# Reading a nanobody interface with a bacterial YjzC family protein

The target is a bacterial YjzC family protein with this sequence: MPIGARYKTGEKSPANAYYKWVEYTDGTKTPLPTNEEMKIHLETDETFPPINSCDKGAIWEMTSYE

The starting binder is a nanobody (VHH) with this sequence: QVQLVESGGSLVQPGGSLRLSCAASGRTDSIYDVGWFRQAPGKEREFVAAIRWSRGRTNYADSAKGRFTLSRDNTKNTVYLQMNSLKPDDTAVYYCAAMTIYIRDYSAEYFNYWGQGTQVTVSS

Folding the sequences together gives this model.
């Protein structure tokens, strides 16, 4: 599963990896997540979160393996 | 909106054991990590242990390894810190804290919800 792959809130992480926020599942990019919300780490099988500050589903892109 | 309530702090003799509890409520589905920190008089707050809410994976500060065990009861949204072989240097106020941002770092600044603390005193 290559770096650059994208996942939605509710899907399971395929690896121990770092992800960056790209946009919301509704296709928008506002409001911007907080700086702390822009990048996440998930372990294999953990669920991709929404952006909690605005309760919107998110599109996440893998940036690196752990 | 995550609330944390610690309990179980007590006076105990050196070599003794104590179990701390941290009950989480509110938006517990938003939690990434729950951790324990402690602060002794005149010292800075220090990391003790953390557990990954979803997976139960634990990480310990060097001072806790081999003596403390952190676990979660998913049915009760409660985290337990079992402290064995207690020493006077373990005397502190112990704080439960939660992180709702998904950052792999145990610095206190990333924990955005805190309990009020429970006193642990280890004295001969």
């Amino acid at each position: 599963m290559p770096i650059g792959a994208r996942y939605k809130t509710g899907e399971k992480s395929p690896a121990n990896a770092y992800y960056k926020w790209v946009e919301y599942t509704d296709g928008t990019k506002t409001p911007l997540p907080t700086n702390e919300e822009m990048k996440i780490h998930l372990e294999t099988d953990e669920t991709f979160p929404p952006i909690n500050s605005c309760d919107k589903g998110a599109i996440w892109e893998m940036t690196s393996y752990e | 909106q995550v609330q944390l309530v610690e309990s179980g702090g007590s006076l105990v003799q050196p070599g003794g054991s104590l179990r701390l509890s941290c009950a989480a409520s509110g938006r517990t589905d938003s939690i990434y990590d729950v951790g324990w920190f402690r602060q002794a008089p005149g010292k800075e707050r220090e990391f003790v242990a953390a557990i990954r809410w979803s997976r139960g994976r634990t990480n310990y500060a060097d001072s806790a390894k081999g003596r403390f065990t952190l676990s979660r009861d998913n049915t009760k949204n409660t985290v337990y810190l079992q402290m064995n072989s207690l020493k006077p240097d373990d005397t502190a106020v112990y704080y439960c804290a939660a992180m709702t941002i998904y950052i792999r770092d145990y610095s206190a600044e990333y924990f955005n919800y805190w309990g009020q603390g429970t006193q642990v005193t280890v004295s001969s």

Residues are numbered sequentially along each chain, not by an antibody scheme. Nothing here was measured in an experiment; the structures and the effects on binding are all computed predictions.

The site centres on a target strand running from Lys39 to Leu42, where Ile40 and Leu42 join Pro49 in offering a nonpolar surface. Much of the rest is acidic, including Glu36, Glu43, Glu46, Asp55 and Glu66. The nanobody meets this surface with its three binding loops, CDR1, CDR2 and CDR3.

Each variant is built on the incumbent, the best design so far, and compared with it. The starting design is the first incumbent.

## CDR3 and CDR2 around the target's strands

The binder's Arg104, in CDR3, forms a salt bridge with target Glu66, rests against it and His41, and hydrogen-bonds to Tyr18. For predicted binding, is the R104S variant an upgrade or a downgrade?

Result: A downgrade. The variant has no reliable modelled pose, but serine is uncharged and probably too short to reach these partners.

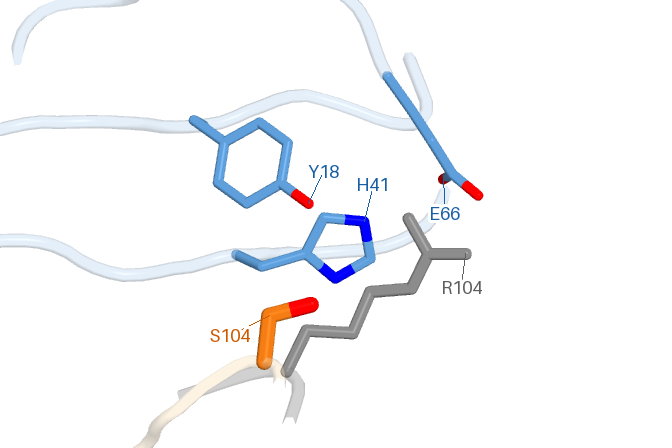
R104S laid onto the earlier design's pose, with the old side chain in gray, the new one in orange and target Tyr18, His41 and Glu66 in blue. Each close-up shows one of several predicted models, with close polar atoms joined by dashes; the text follows the consensus of the predictions, so the two can differ.

In CDR2, the binder's Arg55 hydrogen-bonds to the backbone of target Thr44 and lies against Glu46. If we introduce R55N, does predicted binding go down?

Result: Yes, it drops. The new contacts are uncertain. Asparagine can donate hydrogen bonds too, but it lacks the reach and positive charge that likely suit this acidic patch.

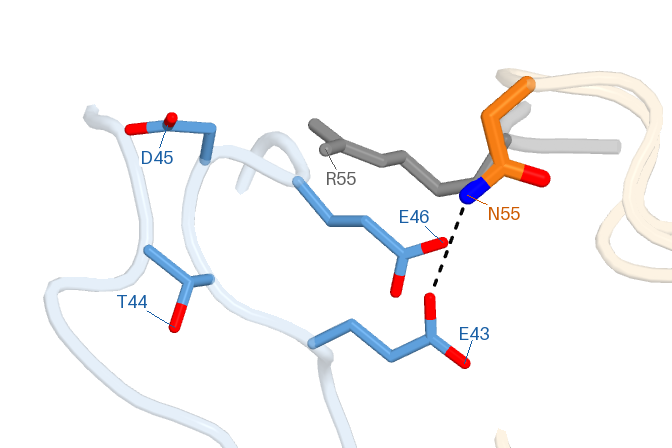
R55N beside target Glu43, Thr44, Asp45 and Glu46.

The binder's Tyr102, in CDR3, sits against target Ile40, Leu42 and Pro49, and its backbone hydrogen-bonds to that of His41. Is it correct to say that the Y102K variant outperforms the incumbent in predicted binding?

Result: Incorrect; it underperforms by a wide margin. No dependable pose emerges. Lysine probably makes a poor cover for this nonpolar surface, since it replaces a broad ring with a narrow chain whose charge is costly to bury.

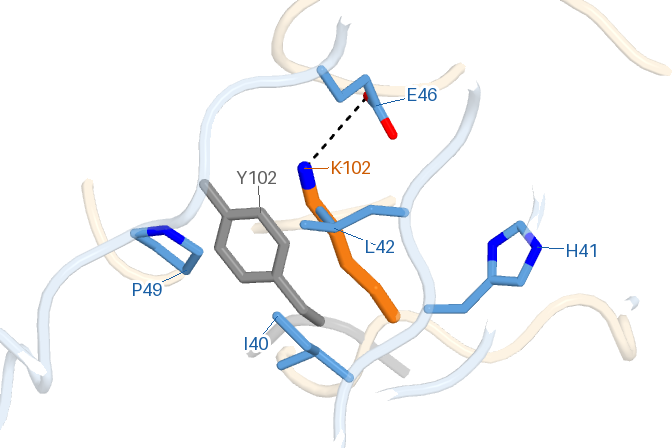
Y102K with target Ile40, His41, Leu42, Glu46 and Pro49.

Next along CDR3, Ile103 leans on target Glu36. Should the I103H variant be considered a predicted downgrade from the incumbent?

Result: Yes, a downgrade. Where the histidine ends up is unclear. Glutamate has a hydrocarbon stem beneath its charge, and isoleucine may fit against that better than a flat, polar ring does.

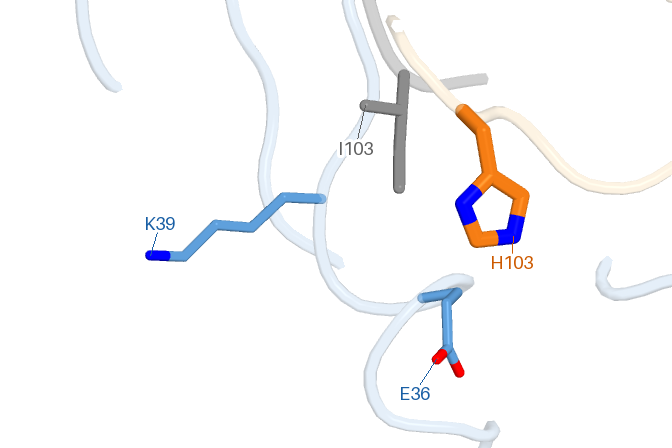
I103H near target Glu36 and Lys39.

The change R55Y puts an aromatic ring where the binder's arginine meets target Glu46 and the Thr44 backbone. Would this variant be expected to outcompete the incumbent for the target?

Result: No, it is predicted to lose. The binder cannot be placed with confidence. Tyrosine offers bulk and a hydroxyl, but these apparently do not substitute for a flexible, positively charged side chain.

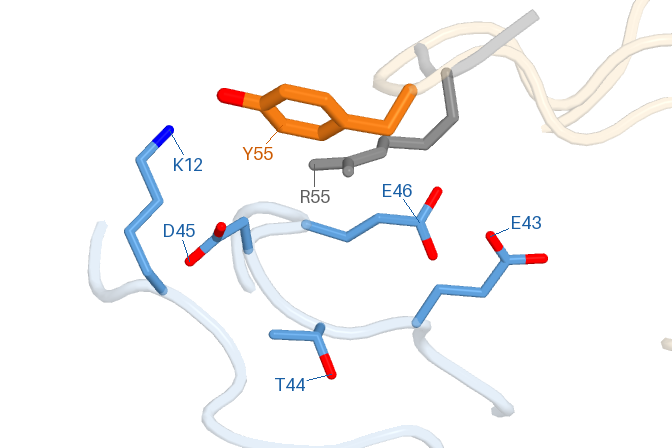
R55Y with target Lys12, Glu43, Thr44, Asp45 and Glu46.

Proline can also be put in place of the binder's Arg55, the partner of target Thr44 and Glu46. Is the R55P variant an upgrade or a downgrade in computed binding?

Result: A large downgrade, with no trustworthy pose to inspect. Besides removing the arginine, proline restricts the backbone and has no amide hydrogen. Distortion of CDR2 could explain why it costs more than asparagine or tyrosine.

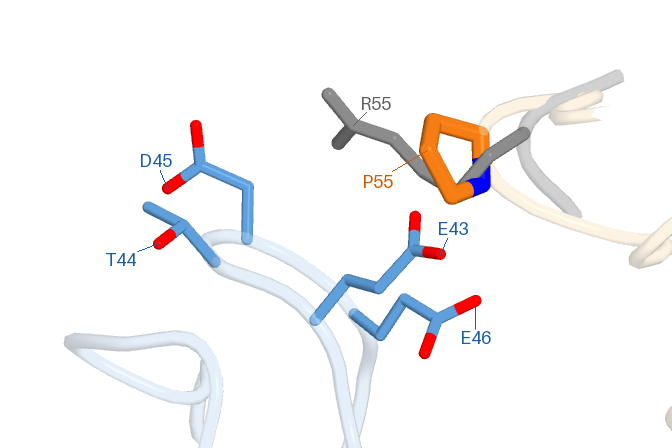
R55P laid onto the earlier design's pose, with target Glu43, Thr44, Asp45 and Glu46.

## Charged contacts and the nonpolar patch

In CDR1, the binder's Arg27 makes a salt bridge with target Asp55 and a hydrogen bond with target Asn52. If we introduce R27G, does modelled binding go down?

Result: Yes, it falls. Although the pose is unresolved, glycine has no side chain with which to keep these contacts, and it may also loosen the loop.

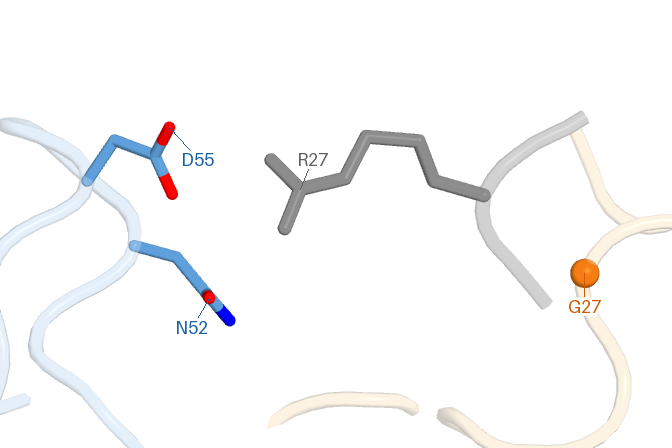
R27G opposite target Asn52 and Asp55.

The change R104N places an amide where the binder's arginine touches target Tyr18, His41 and Glu66. Is it correct to say that this variant is predicted to outperform the incumbent?

Result: Incorrect; it is predicted to underperform. Its contacts cannot be read reliably. Like serine, asparagine is short and neutral, which suggests that this position needs length, positive charge or both.

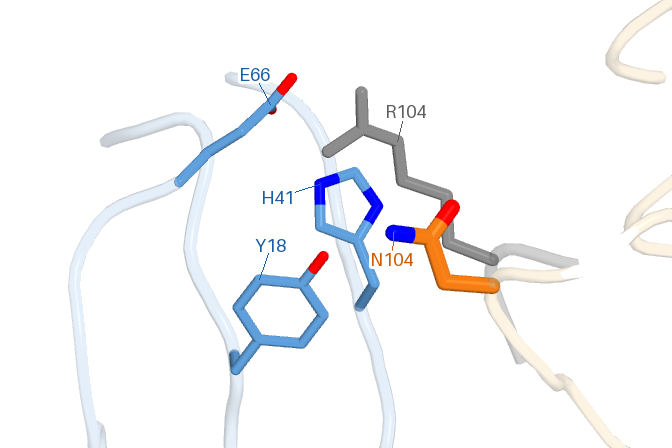
R104N laid onto the earlier design's pose, with target Tyr18, His41 and Glu66.

The binder's Ile103, which rests on target Glu36, branches close to the backbone, as threonine does. Should the I103T variant count as a downgrade in predicted binding?

Result: Yes, a downgrade. The model settles on no convincing arrangement. Taken with the histidine variant, this hints that nonpolar bulk matters here and that branching alone is insufficient.

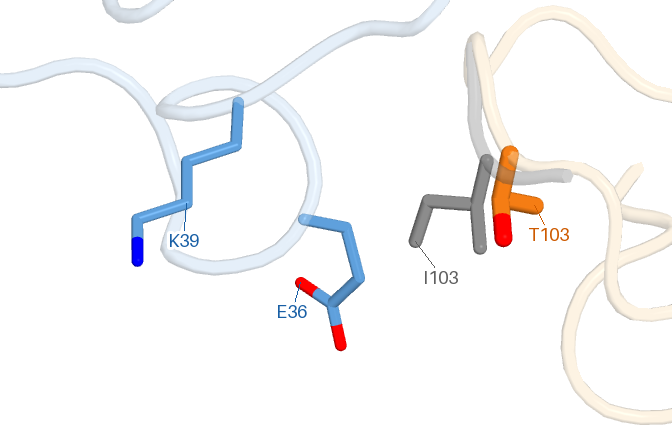
I103T near target Glu36 and Lys39.

The change Y102F removes the hydroxyl from the binder ring that covers target Ile40, Leu42 and Pro49. Would this variant be expected to outcompete the incumbent?

Result: No, by the prediction it would lose. No firm pose is available, and the tyrosine's contacts do not explain the loss: its hydrogen bond to target His41 uses the backbone, which phenylalanine shares.

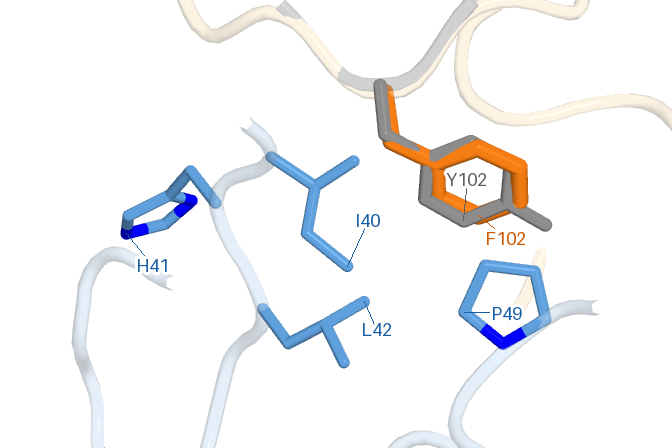
Y102F with target Ile40, His41, Leu42 and Pro49.

The binder's Arg52, in CDR2, forms salt bridges with target Glu43 and Glu46 and presses against the latter. For predicted binding, is the R52L variant an upgrade or a downgrade?

Result: A steep downgrade. The geometry of the complex is uncertain, but leucine cannot pair with a carboxylate, so it probably leaves the glutamates' charge poorly compensated.

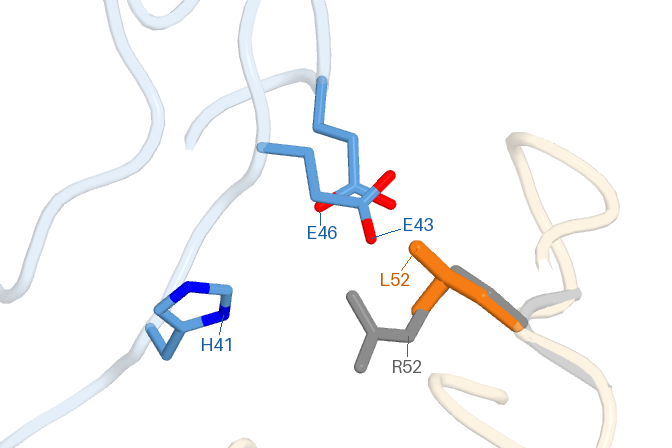
R52L laid onto the earlier design's pose, with target His41, Glu43 and Glu46.

Histidine offers a polar ring in place of the same binder arginine, the one bridging target Glu43 and Glu46. If we introduce R52H, does predicted binding go down?

Result: Yes, it drops sharply. Again there is no credible pose. Histidine is shorter than arginine and mostly uncharged at neutral pH, so polarity alone seems unable to satisfy these glutamates.

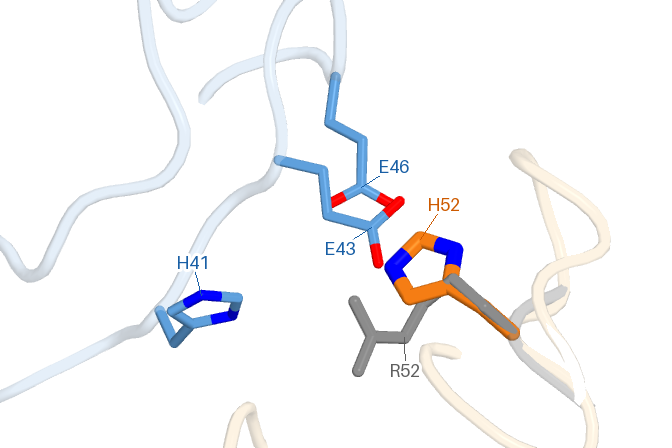
R52H laid onto the earlier design's pose, with target His41, Glu43 and Glu46.

## CDR1 beside target Asn52

The binder's Ser30, in CDR1, only grazes target Asn52. Is it correct to say that the S30Q variant outperforms the incumbent in computed binding?

Result: Correct; it outperforms it, and S30Q is carried forward in the new incumbent. Gln30 lies against target Asn52, while the binder's Arg27 loses its hydrogen bond to that residue. The longer side chain probably fills a gap, and that seems to outweigh the lost bond.

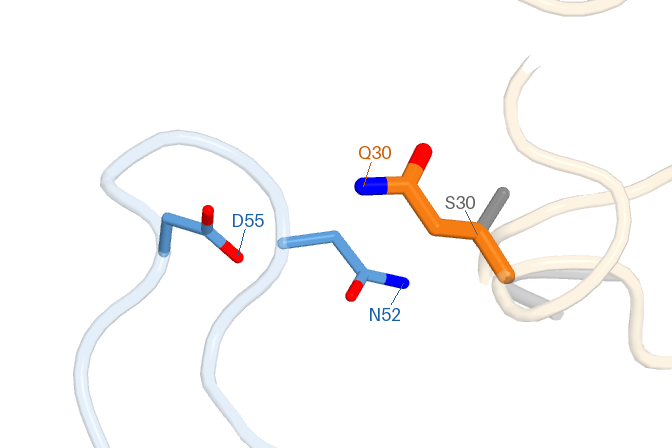
S30Q beside target Asn52 and Asp55.

The change Q30N shortens the binder side chain now resting on target Asn52 by one carbon and keeps its amide. Should this variant be considered a predicted downgrade?

Result: Yes, a downgrade, so Gln30 stays. Asn30 still sits against target Asn52 and even adds a hydrogen bond to it, so the contacts do not account for the outcome. An extra hydrogen bond need not be a net gain, since both partners must give up bonds to water.

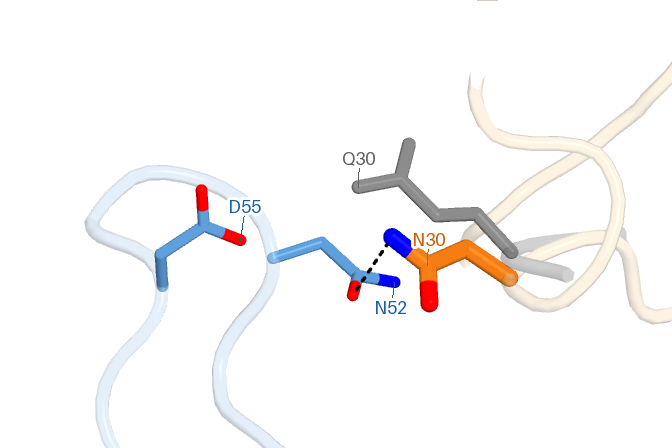
Q30N beside target Asn52 and Asp55.

## From the acidic turn along the central strand

Methionine is long and flexible, like the binder's Arg55, which touches target Glu46 and bonds to the Thr44 backbone. Would the R55M variant be expected to outcompete the incumbent?

Result: No, it is expected to lose. Met55 lies against target Glu43 and Glu46, but the hydrogen bond to Thr44 is gone. With asparagine, tyrosine and proline also behind, arginine's advantage probably comes from combining reach, charge and hydrogen-bond donors.

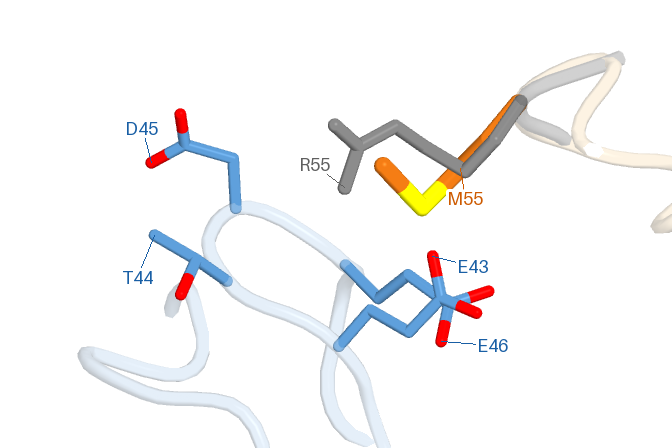
R55M with target Glu43, Thr44, Asp45 and Glu46.

The change Y102W enlarges the binder's aromatic side chain over target Ile40, Leu42 and Pro49, next to the backbone bond with His41. Is this variant a predicted upgrade or downgrade?

Result: A downgrade. Its placement is unreliable, so crowding by the larger ring is only a possibility. Both aromatic replacements cost less than lysine, which suggests that the patch prefers a ring, with tyrosine the closest fit of those tried.

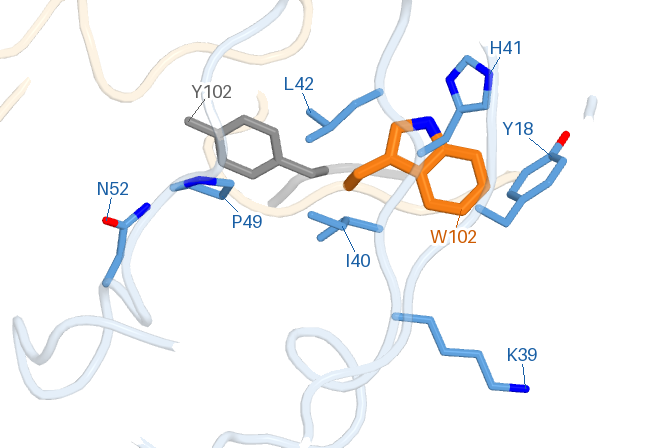
Y102W among target Tyr18, Lys39, Ile40, His41, Leu42, Pro49 and Asn52.

The binder's Tyr32, in CDR1, hydrogen-bonds to both the backbone and the side chain of target His41. If we introduce Y32H, does predicted binding go down?

Result: Yes, it drops. His32 makes only glancing contact with target His41 and Glu46, and the hydrogen bonds disappear. Histidine likely cannot reach as far as the tyrosine hydroxyl.

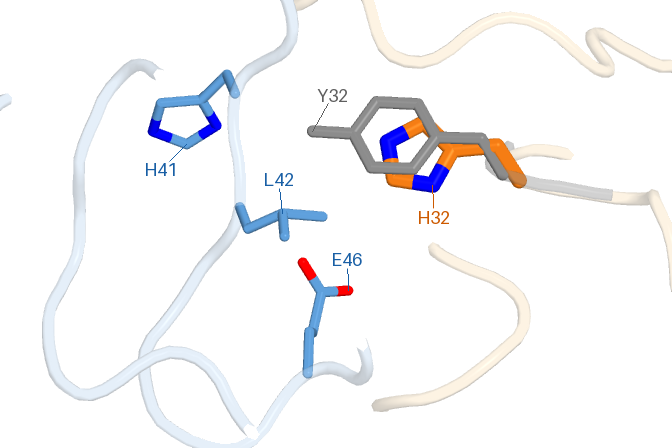
Y32H with target His41, Leu42 and Glu46.

In the incumbent, the binder's Arg104 lies against target His41 and Glu66 and forms a salt bridge with the latter. Is it correct to say that the R104K variant outperforms the incumbent in predicted binding?

Result: Correct, and by a wide margin, so R104K joins S30Q in the incumbent. Lys104 keeps the same packing and salt bridge, which leaves the gain unexplained by contacts. It retains the length and charge that serine and asparagine lack, and its smaller tip may fit more easily than arginine's.

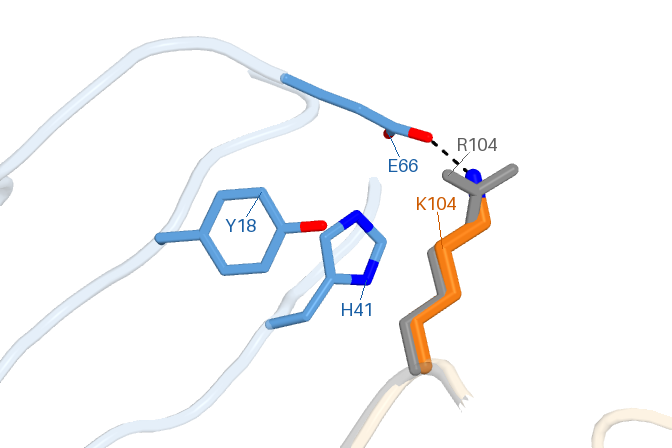
R104K with target Tyr18, His41 and Glu66.

The binder's Ile101, in CDR3, rests against Glu36 in a helix of the target. Should the I101V variant, smaller by one carbon, be considered a predicted downgrade?

Result: No, an upgrade, and the change is kept. Val101 still touches target Glu36, and the binder's Tyr110 now meets that glutamate too. Trimming the side chain may let CDR3 settle closer to the helix.

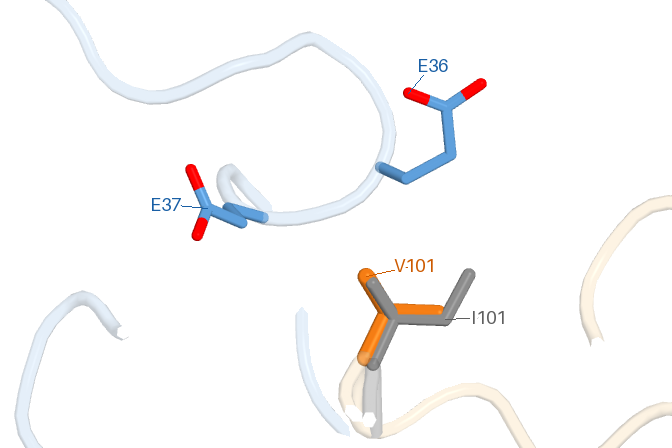
I101V near target Glu36 and Glu37.

## The interface as a whole

The best design overall is S30Q/I101V/R104K. It has a confidently modelled interface and is predicted to bind far better than the start.

Its sequence is: QVQLVESGGSLVQPGGSLRLSCAASGRTDQIYDVGWFRQAPGKEREFVAAIRWSRGRTNYADSAKGRFTLSRDNTKNTVYLQMNSLKPDDTAVYYCAAMTVYIKDYSAEYFNYWGQGTQVTVSS

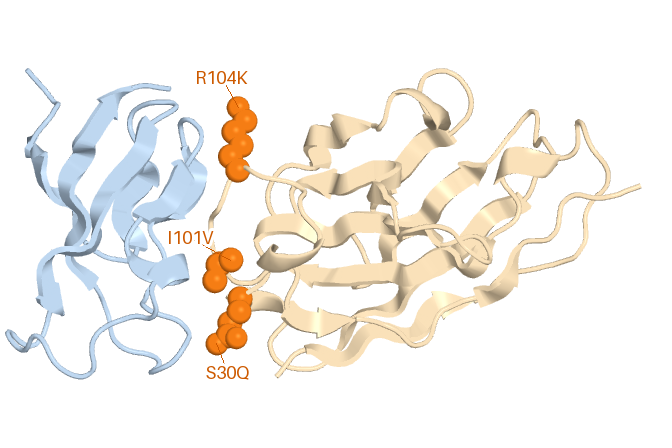
The whole final complex, with the target in pale blue, the binder in pale orange and the side chains changed by S30Q/I101V/R104K as orange spheres.

The predictions favor a binder that grips the target's central strand and meets the surrounding acids with long, positive side chains. At the centre, they favor tyrosine at binder position 102, covering target Ile40, Leu42 and Pro49 while pairing with the His41 backbone, and tyrosine at position 32 to hydrogen-bond to His41.

In CDR2, they favor arginine at positions 52 and 55, facing target Glu43 and Glu46. The binder's Ser54 and Arg57 also engage this patch, though no variant tests them. Arginine at binder position 27 pairs with target Asp55, and lysine at position 104 is the best partner tried for target Glu66.

Elsewhere the preferences appear to concern fit: glutamine at binder position 30 against target Asn52, and valine at 101 with isoleucine at 103 against target Glu36, where the binder's Tyr110 joins them.

The predictions argue most strongly against replacing the binder's Arg52, putting proline at 55 or putting lysine at 102. They also disfavor neutral replacements at 27, 55 and 104, polar ones at 103, and shorter ones at 30 and 32. Even close chemical relatives can rank quite differently, so each conservative change deserves its own comparison.